Substitutions in a minibinder against a DUF1569 domain-containing protein

The target is a bacterial DUF1569 domain-containing protein, or possibly one domain of it. Its site consists of a largely nonpolar helix, the loop that follows it and a few residues from farther along the chain. The binder is a 64-residue design with three helices and a short tail. All structures and binding outcomes here are computed, not measured.

Target sequence: MKSLHHPSDREAIMNRLGRLSPDSPRKWGRMTAAEMVCHLADSFRVAMGEIPCPDRSTLGRRTLVKWLVIYAPLPIPKGKVETAPEMKATSPHQFDRDLATLKEILQRFADKSLTSEWQAHPAFGKLSGKEWSILGYKHMDHHLQQFGV

Starting binder: DEELDRYLDILREAMDSEDFDPELVKTAPKYVVRFLRENSPDDPQVKKARRVIREILEKEDGIL

A model of the two together, with the target as the first chain:
């Protein structure tokens, strides 16, 4: 499985981010490229506990849905899956600065030990660092595909 | 694979009920994920399993 704590997987994501522009054509959904960059940054901030986020999980989400999203060899479904409000907390300012901030946050996420404390996911509840890192890769891949990169 | 179809039905029913058997909720997704990893993406049962999972995930809010 791909993971943001694996250097080669992270490097591949960083290279794809380098192709992103504010004018990148959107394939689905309603986010602009600028909003997507801020959303990705906020998702990592939630993981690291920098944005407080309540646990809204249920038994089915903590077990069945989590397992299907994180461990199944499938992409996240296009166009239908909604974002938690805490992961959409930051408004865009300047694209190049926001993108640099996302890259810095991604590196900080990758430097955080897998065995350290990680905030619970709003839908899935408690995640290990390994699970956060696998989910993080899938989430980045999903939104990069959304903008053709 | 009749076992796959049974677990896909369990997955769908689990999403409609909060009182589902906790052991089946753990077992069903693991079986389905293993099946997806061990079989060709061109397998009709793999394609069916992918559609069922997509349906389940499309009903969920806040997973991104």
């Amino acid at each position: 499985m791909k993971s943001l704590h694996h250097p080669s997987d992270r490097e591949a994501i960083m290279n794809r981010l380098g192709r992103l522009s504010p004018d990148s054509p959107r394939k689905w959904g309603r986010m602009t490229a600028a909003e997507m960059v801020c959303h990705l940054a906020d998702s990592f901030r939630v993981a690291m506990g920098e944005i407080p986020c309540p646990d809204r999980s249920t038994l089915g989400r903590r077990t069945l849905v989590k397992w299907l999203v994180i461990y199944a060899p499938l992409p996240i479904p296009k166009g239908k899956v909604e974002t938690a409000p805490e992961m959409k907390a930051t408004s865009p300012h300047q694209f190049d600065r926001d993108l640099a901030t996302l890259k810095e946050i991604l590196q900080r996420f990758a430097d955080k030990s897998l065995t350290s404390e990680w905030q619970a996911h709003p839908a899935f509840g408690k995640l290990s660092g390994k699970e956060w890192s696998i989910l993080g890769y899938k989430h980045m891949d999903h939104h990069l595909q959304q903008f053709g990169v | 694979d009749e076992e796959l179809d049974r677990y896909l039905d369990i997955l769908r029913e689990a999403m409609d009920s909060e009182d589902f058997d906790p052991e089946l909720v753990k077992t069903a997704p693991k079986y389905v994920v293993r099946f997806l990893r061990e079989n060709s993406p061109d397998d009709p049962q793999v394609k069916k399993a992918r559609r069922v999972i997509r349906e389940i995930l499309e009903k969920e809010d806040g997973i991104l």

Substitutions are always in the binder. Each variant is made from and compared with the reference, the best design so far, which is initially the starting binder.

(1) The first variant changes R to N at position 37, I to R at 63 and L to N at 64. Binder R37 hydrogen-bonds to the target's Y71 backbone, while the tail residues contact target V81, F124 and I76, among others. The model estimates that binding drops sharply. No reliable pose emerges, possibly because polar side chains suit the tail's nonpolar surroundings poorly.

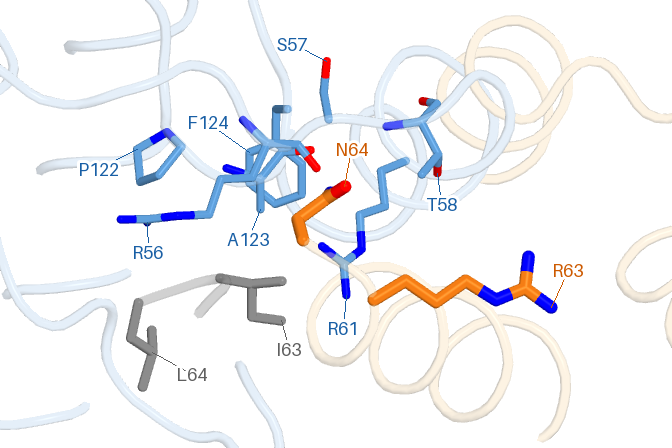
L to N at 64 and I to R at 63 are overlaid on the reference pose near target R61, A123 and F124, with old side chains gray, new ones orange and target residues blue. Only one of the repeated predictions is pictured each time, with dashes for its possible hydrogen bonds; the description keeps to bonds found in a majority of the models.

(2) G becomes Y at position 62 and I becomes N at 63. Both original residues form backbone hydrogen bonds with target E82. Judged against the reference, the pair confers no real change in predicted binding. Binder Y62 reaches target V65, V69, V81 and F124, perhaps replacing the isoleucine's packing, and binder L64 takes over the bond to E82.

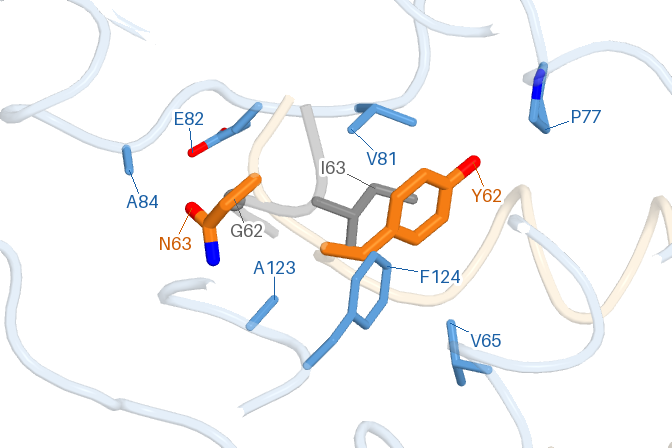
G to Y at 62 and I to N at 63 appear with target V65, V81, E82 and F124.

(3) This variant changes R to T at position 37, R to L at 50 and E to D at 60. The originals respectively bond to the target's Y71 backbone, touch its L74 and form a salt bridge with its R61. In the calculation, the set appears to compromise binding severely. Its placement is uncertain, so no single substitution can be blamed.

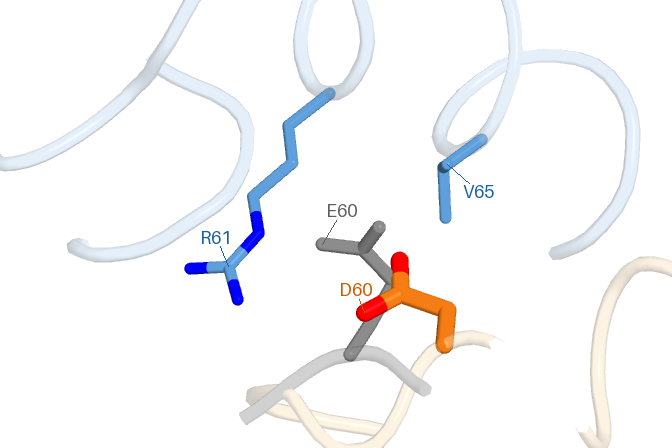
E to D at 60 is shown beside target R61 and V65.

(4) P becomes W at position 29 and I becomes Y at 63. The proline rests against target L64, W67 and L68, and the isoleucine against target V81, A123 and F124. The predicted effect is to weaken binding. Binder W29 bonds to the target's W67 backbone and Y63 shifts toward target R56 and A84, but binder K30 loses target W67 and V33 loses target Y71. The larger rings may displace neighboring contacts.

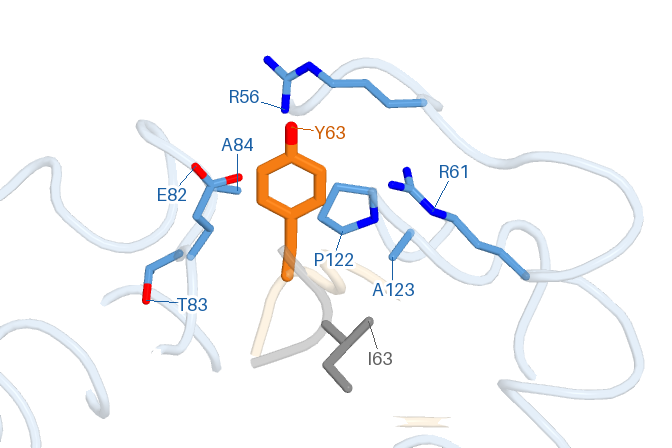
I to Y at 63 is drawn with target R56, A84 and A123.

(5) The binder is changed by R to E at position 50, which touches target L74, and L to T at 64, which touches target I76, V81 and H139. What follows for predicted binding is heavy impairment. No dependable pose is found. Threonine may be too small and polar for the terminal leucine's place, though the charge reversal could also contribute.

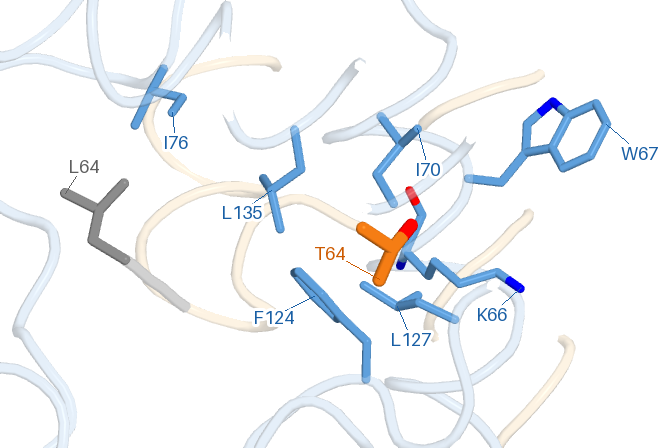
L to T at 64 is overlaid on the reference pose near target I76, F124 and L135.

(6) The substitutions are K to V at position 26, V to I at 33 and R to Y at 37. The lysine has no stable contact, the valine meets target W67, Y71 and A72, and the arginine meets target M1, Y71 and P73. It would seem that these leave predicted affinity higher, and the variant becomes the reference. Binder V26 reaches target W67, I33 adds target L68, and Y37 retains the Y71 backbone bond and P73 contact. Together they probably cover this nonpolar face more fully.

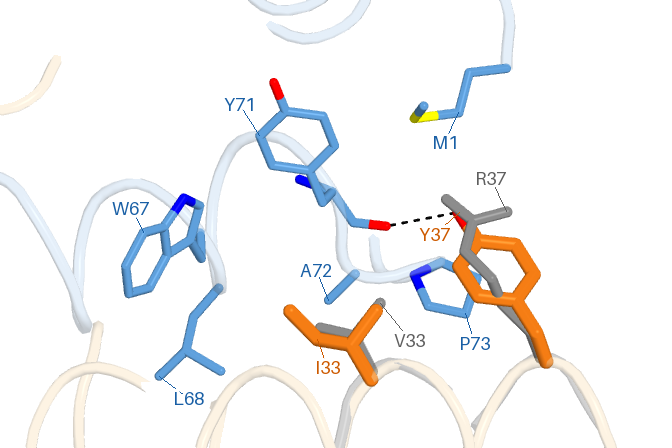
V to I at 33 and R to Y at 37 appear with target W67, L68, Y71 and P73.

(7) L becomes Q at position 11 and L becomes F at 57. The first leucine contacts target L64, the second target V69 and P77. The model estimates greatly diminished binding. It cannot place the binder with confidence; plausible causes are polarity at 11 and bulk at 57.

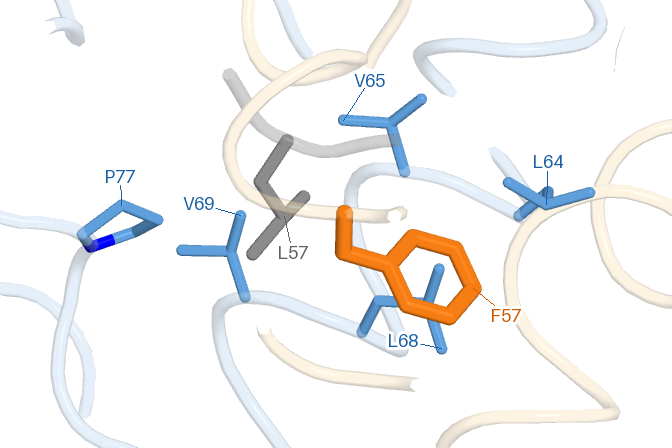
L to F at 57 is overlaid on the reference pose near target L68, V69 and P77.

(8) This variant changes L to M at position 24, which only grazes target L64, and R to K at 50, which touches target L74. Relative to the reference, it confers about the same modelled binding. Binder M24 makes no lasting contact and K50 keeps target L74, so the interface hardly changes.

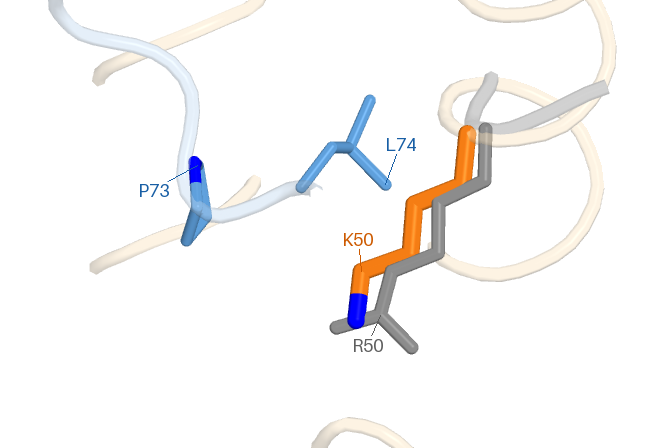
R to K at 50 is shown beside target P73 and L74.

(9) V becomes L at position 26, next to target W67, and L becomes I at 57, next to target V69 and P77. By prediction, the pair appears to be neutral. Binder L26 trades target W67 for T63, and I57 adds target L68. Both positions seem to accept similar aliphatic side chains.

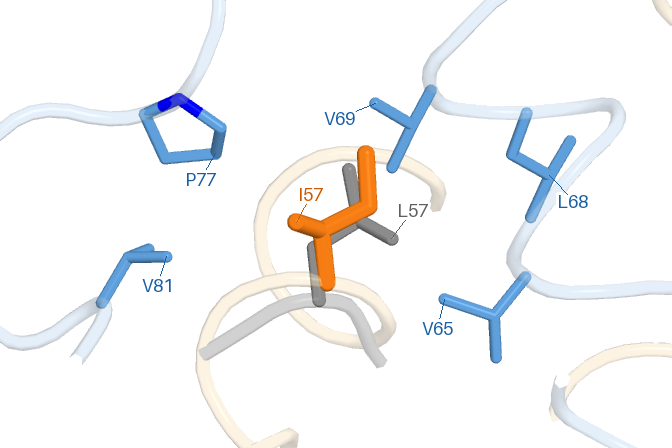
L to I at 57 is drawn with target L68, V69 and P77.

(10) The substitutions are E to Q at position 60 and G to V at 62. The glutamate pairs with target R61 and touches V65, while the glycine bonds to the target's E82 backbone. Their computed effect is to leave binding about as it is. The salt bridge disappears and binder V62 gains target V69, so losses and gains may cancel.

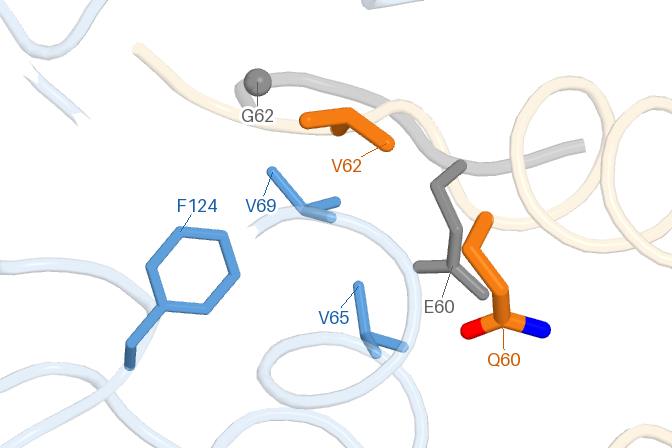
G to V at 62 and E to Q at 60 appear near target V65 and V69, with the old binder overlaid on the new pose.

(11) The binder is changed by L to F at position 57, against target V69 and P77, and I to V at 63, against target V81, A123 and F124. Major impairment of predicted binding follows. Binder F57 keeps its contacts and adds target L68, but V63 only brushes target E82 and A123. Lost tail packing may be responsible, although phenylalanine at 57 also accompanies the drop in variant 7.

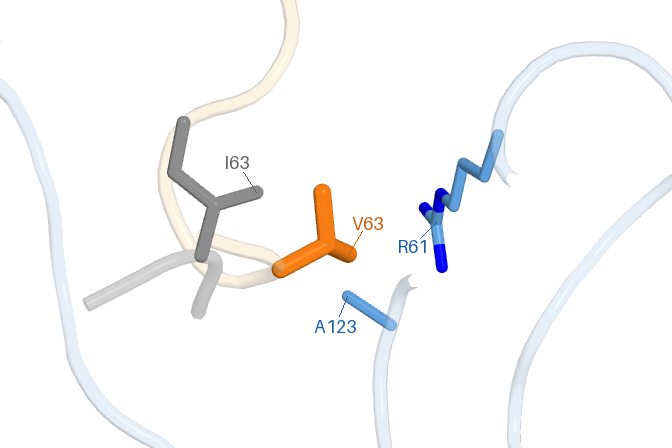
I to V at 63 is shown near target R61 and A123, with the old binder overlaid on the new pose.

(12) This variant changes E to P at position 2, P to A at 29 and R to Q at 50. Position 2 has no stable contact, 29 touches target L64 and W67, and 50 touches target L74. Predicted affinity appears to end up much higher, making this the reference. Binder P2 stays off the interface, A29 lightly meets target W67 and L68, and Q50 keeps target L74. These contacts do not explain the gain; replacing a proline within the second helix may stabilize it.

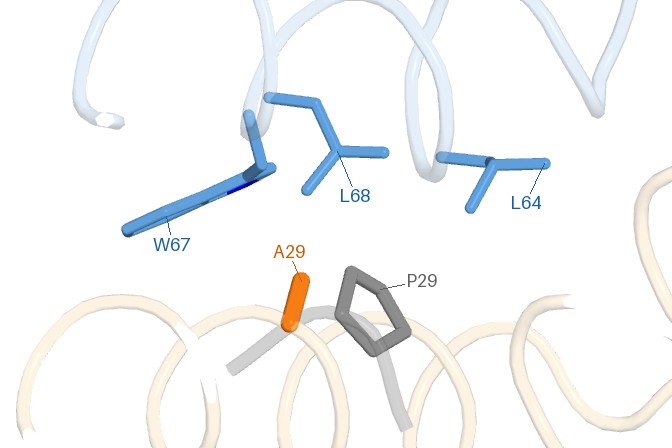
P to A at 29 is drawn with target L64, W67 and L68.

(13) Q returns to R at position 50, beside target L74, and E becomes A at 60, the partner of target R61. The model estimates essentially unchanged binding. Binder R50 bonds to the target's P73 backbone, and A60 keeps target V65 without the salt bridge. Unless the effects offset each other, neither the glutamine nor the bridge is essential.

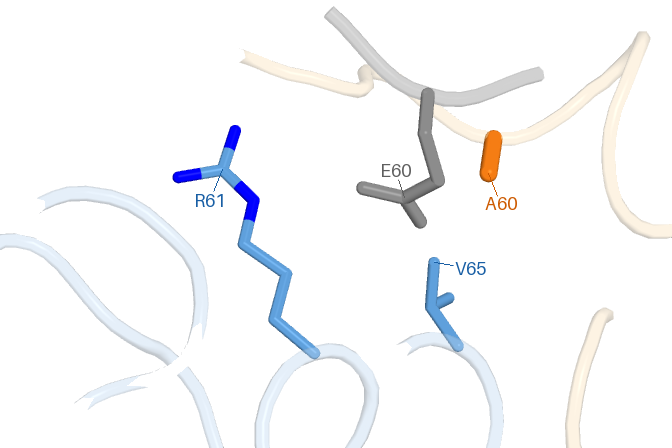
E to A at 60 is shown beside target R61 and V65.

(14) The substitutions are L to M at position 11, M to V at 15 and P to H at 22. The leucine contacts target L64, which the methionine only skims, and the proline skims target L59 and T63. Against the reference, they confer diminished predicted binding. Binder M11 and V15 keep similar contacts and H22 rests on target L59, while binder I56 loses target L64. These small shifts leave the cause unclear.

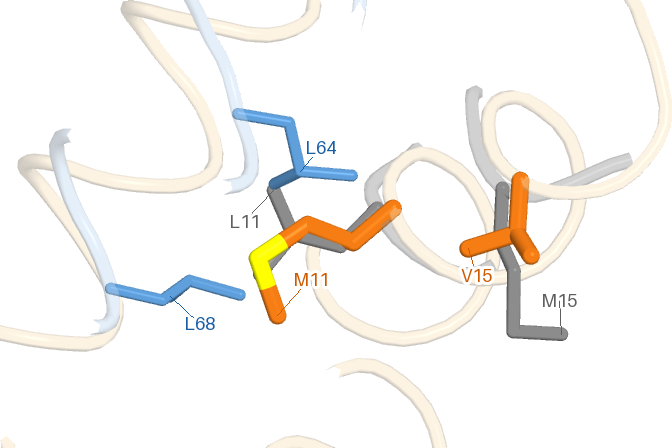
L to M at 11 and M to V at 15 appear with target L64 and L68.

(15) E becomes I at position 18, I becomes R at 33 and Y becomes R at 37. The glutamate lies marginally against target L59, the isoleucine covers target W67, Y71 and A72, and the tyrosine meets target Y71 and P73. Computationally, the set appears to compromise binding badly. No trustworthy pose results. Since the starting binder accommodates R37, a charge at the nonpolar position 33 is the likelier problem.

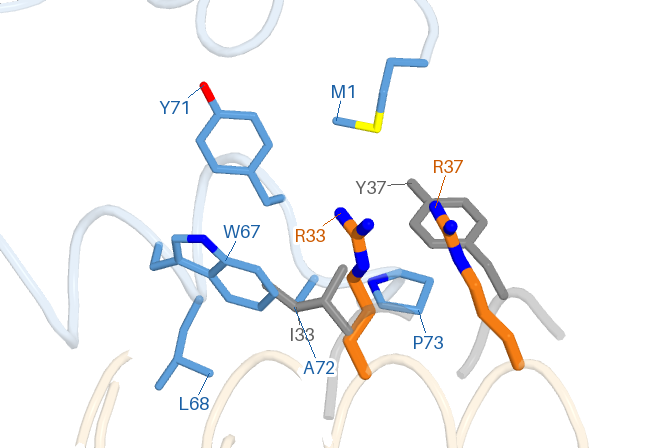
I to R at 33 and Y to R at 37 are drawn with target W67, Y71, A72 and P73.

(16) This variant changes K to Y at position 30, which touches target W67, and Y to V at 37, which bonds to the target's Y71 backbone. The expected effect is to weaken binding considerably. Binder Y30 keeps target W67 and V37 keeps target P73, but valine's side chain cannot donate the hydrogen bond, a likely contributor.

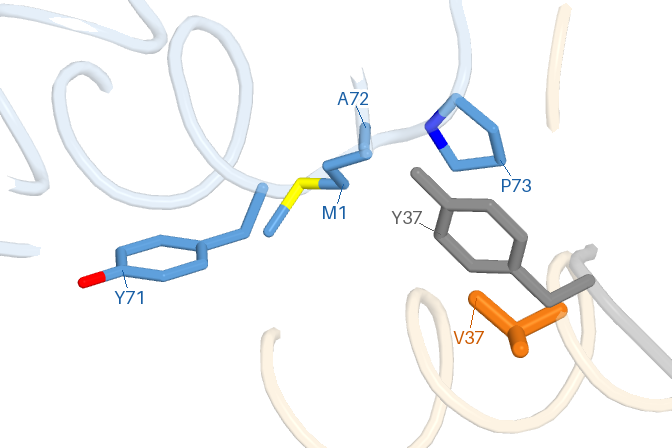
Y to V at 37 is shown with target Y71, A72 and P73.

(17) The binder is changed by I to E at position 33, L to I at 36 and I to T at 56. The originals respectively contact target W67, Y71 and A72; target P73; and target L64 and L68. Steep impairment is predicted. Binder E33 scarcely reaches the target, I36 disengages, T56 loses target L68, and Y37 loses its hydrogen bond. The added polarity probably disrupts the central nonpolar packing.

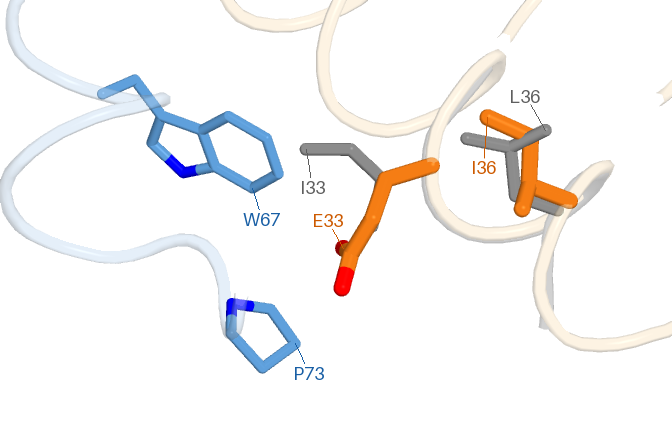
I to E at 33 and L to I at 36 appear near target W67 and P73, with the old binder overlaid on the new pose.

(18) E becomes M at position 60 and G becomes V at 62. The glutamate contacts target R61 and V65, while the glycine lies loosely near target E82 and A123. The pair would seem to leave predicted affinity higher, and it is carried forward. Binder M60 keeps target V65, and V62 touches target V69 and bonds to the E82 backbone. Methionine may suit this nonpolar patch better than the glutamine of variant 10, though the two variants derive from different references.

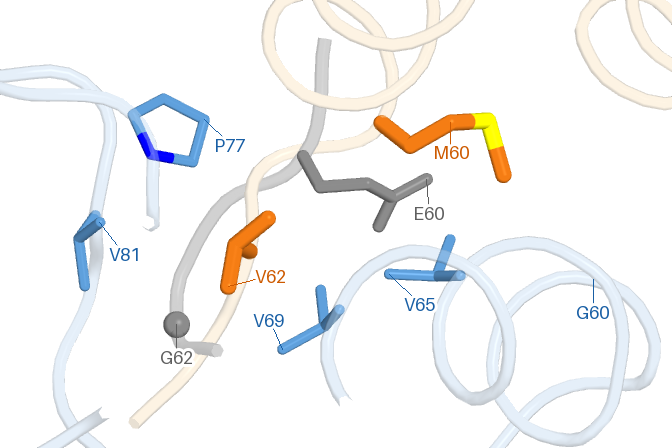
G to V at 62 and E to M at 60 are shown near target V65 and V69, with the old binder overlaid on the new pose.

Variant 18 is the best design overall, with a confidently modelled interface and far better predicted binding than the start. It combines the substitutions of variants 6, 12 and 18.

Final binder: DPELDRYLDILREAMDSEDFDPELVVTAAKYVIRFLYENSPDDPQVKKAQRVIREILEKMDVIL

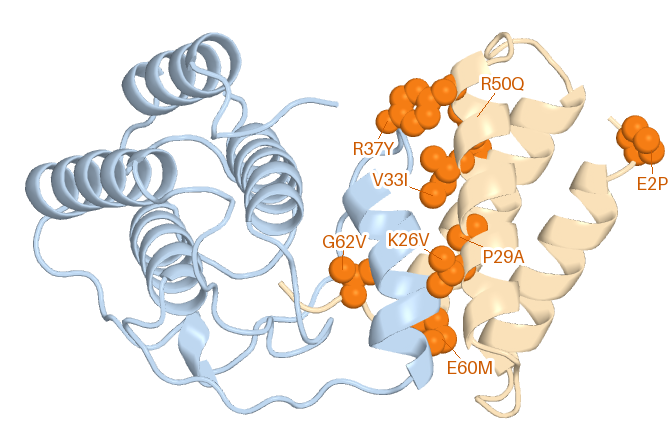
The final complex shows the target in pale blue, the binder in pale orange and the side chains that differ from the start as orange spheres.

The predictions favor broad nonpolar coverage of the target's helix and following loop, although grouped substitutions leave individual contributions uncertain. On the binder's second helix, they favor aliphatic residues at 26 and 33 and a small alanine at 29 around target W67. Position 37 does well with a long hydrogen-bond donor, such as tyrosine, that reaches the target's Y71 backbone. Aliphatic residues at binder 11, 53, 56 and 57 cover target L64, L68, V69 and L74.

Toward the tail, the favored design places methionine at 60 against target V65, valine at 62 against target V69, and leucine at 64 among target I76, V81 and H139, with backbone bonds to target E82. The salt bridge to target R61 appears dispensable. The predictions disfavor variants with charge at binder 33, polar residues at 11, 56 or 64, aromatic bulk at 29 or 57, or short side chains at 37.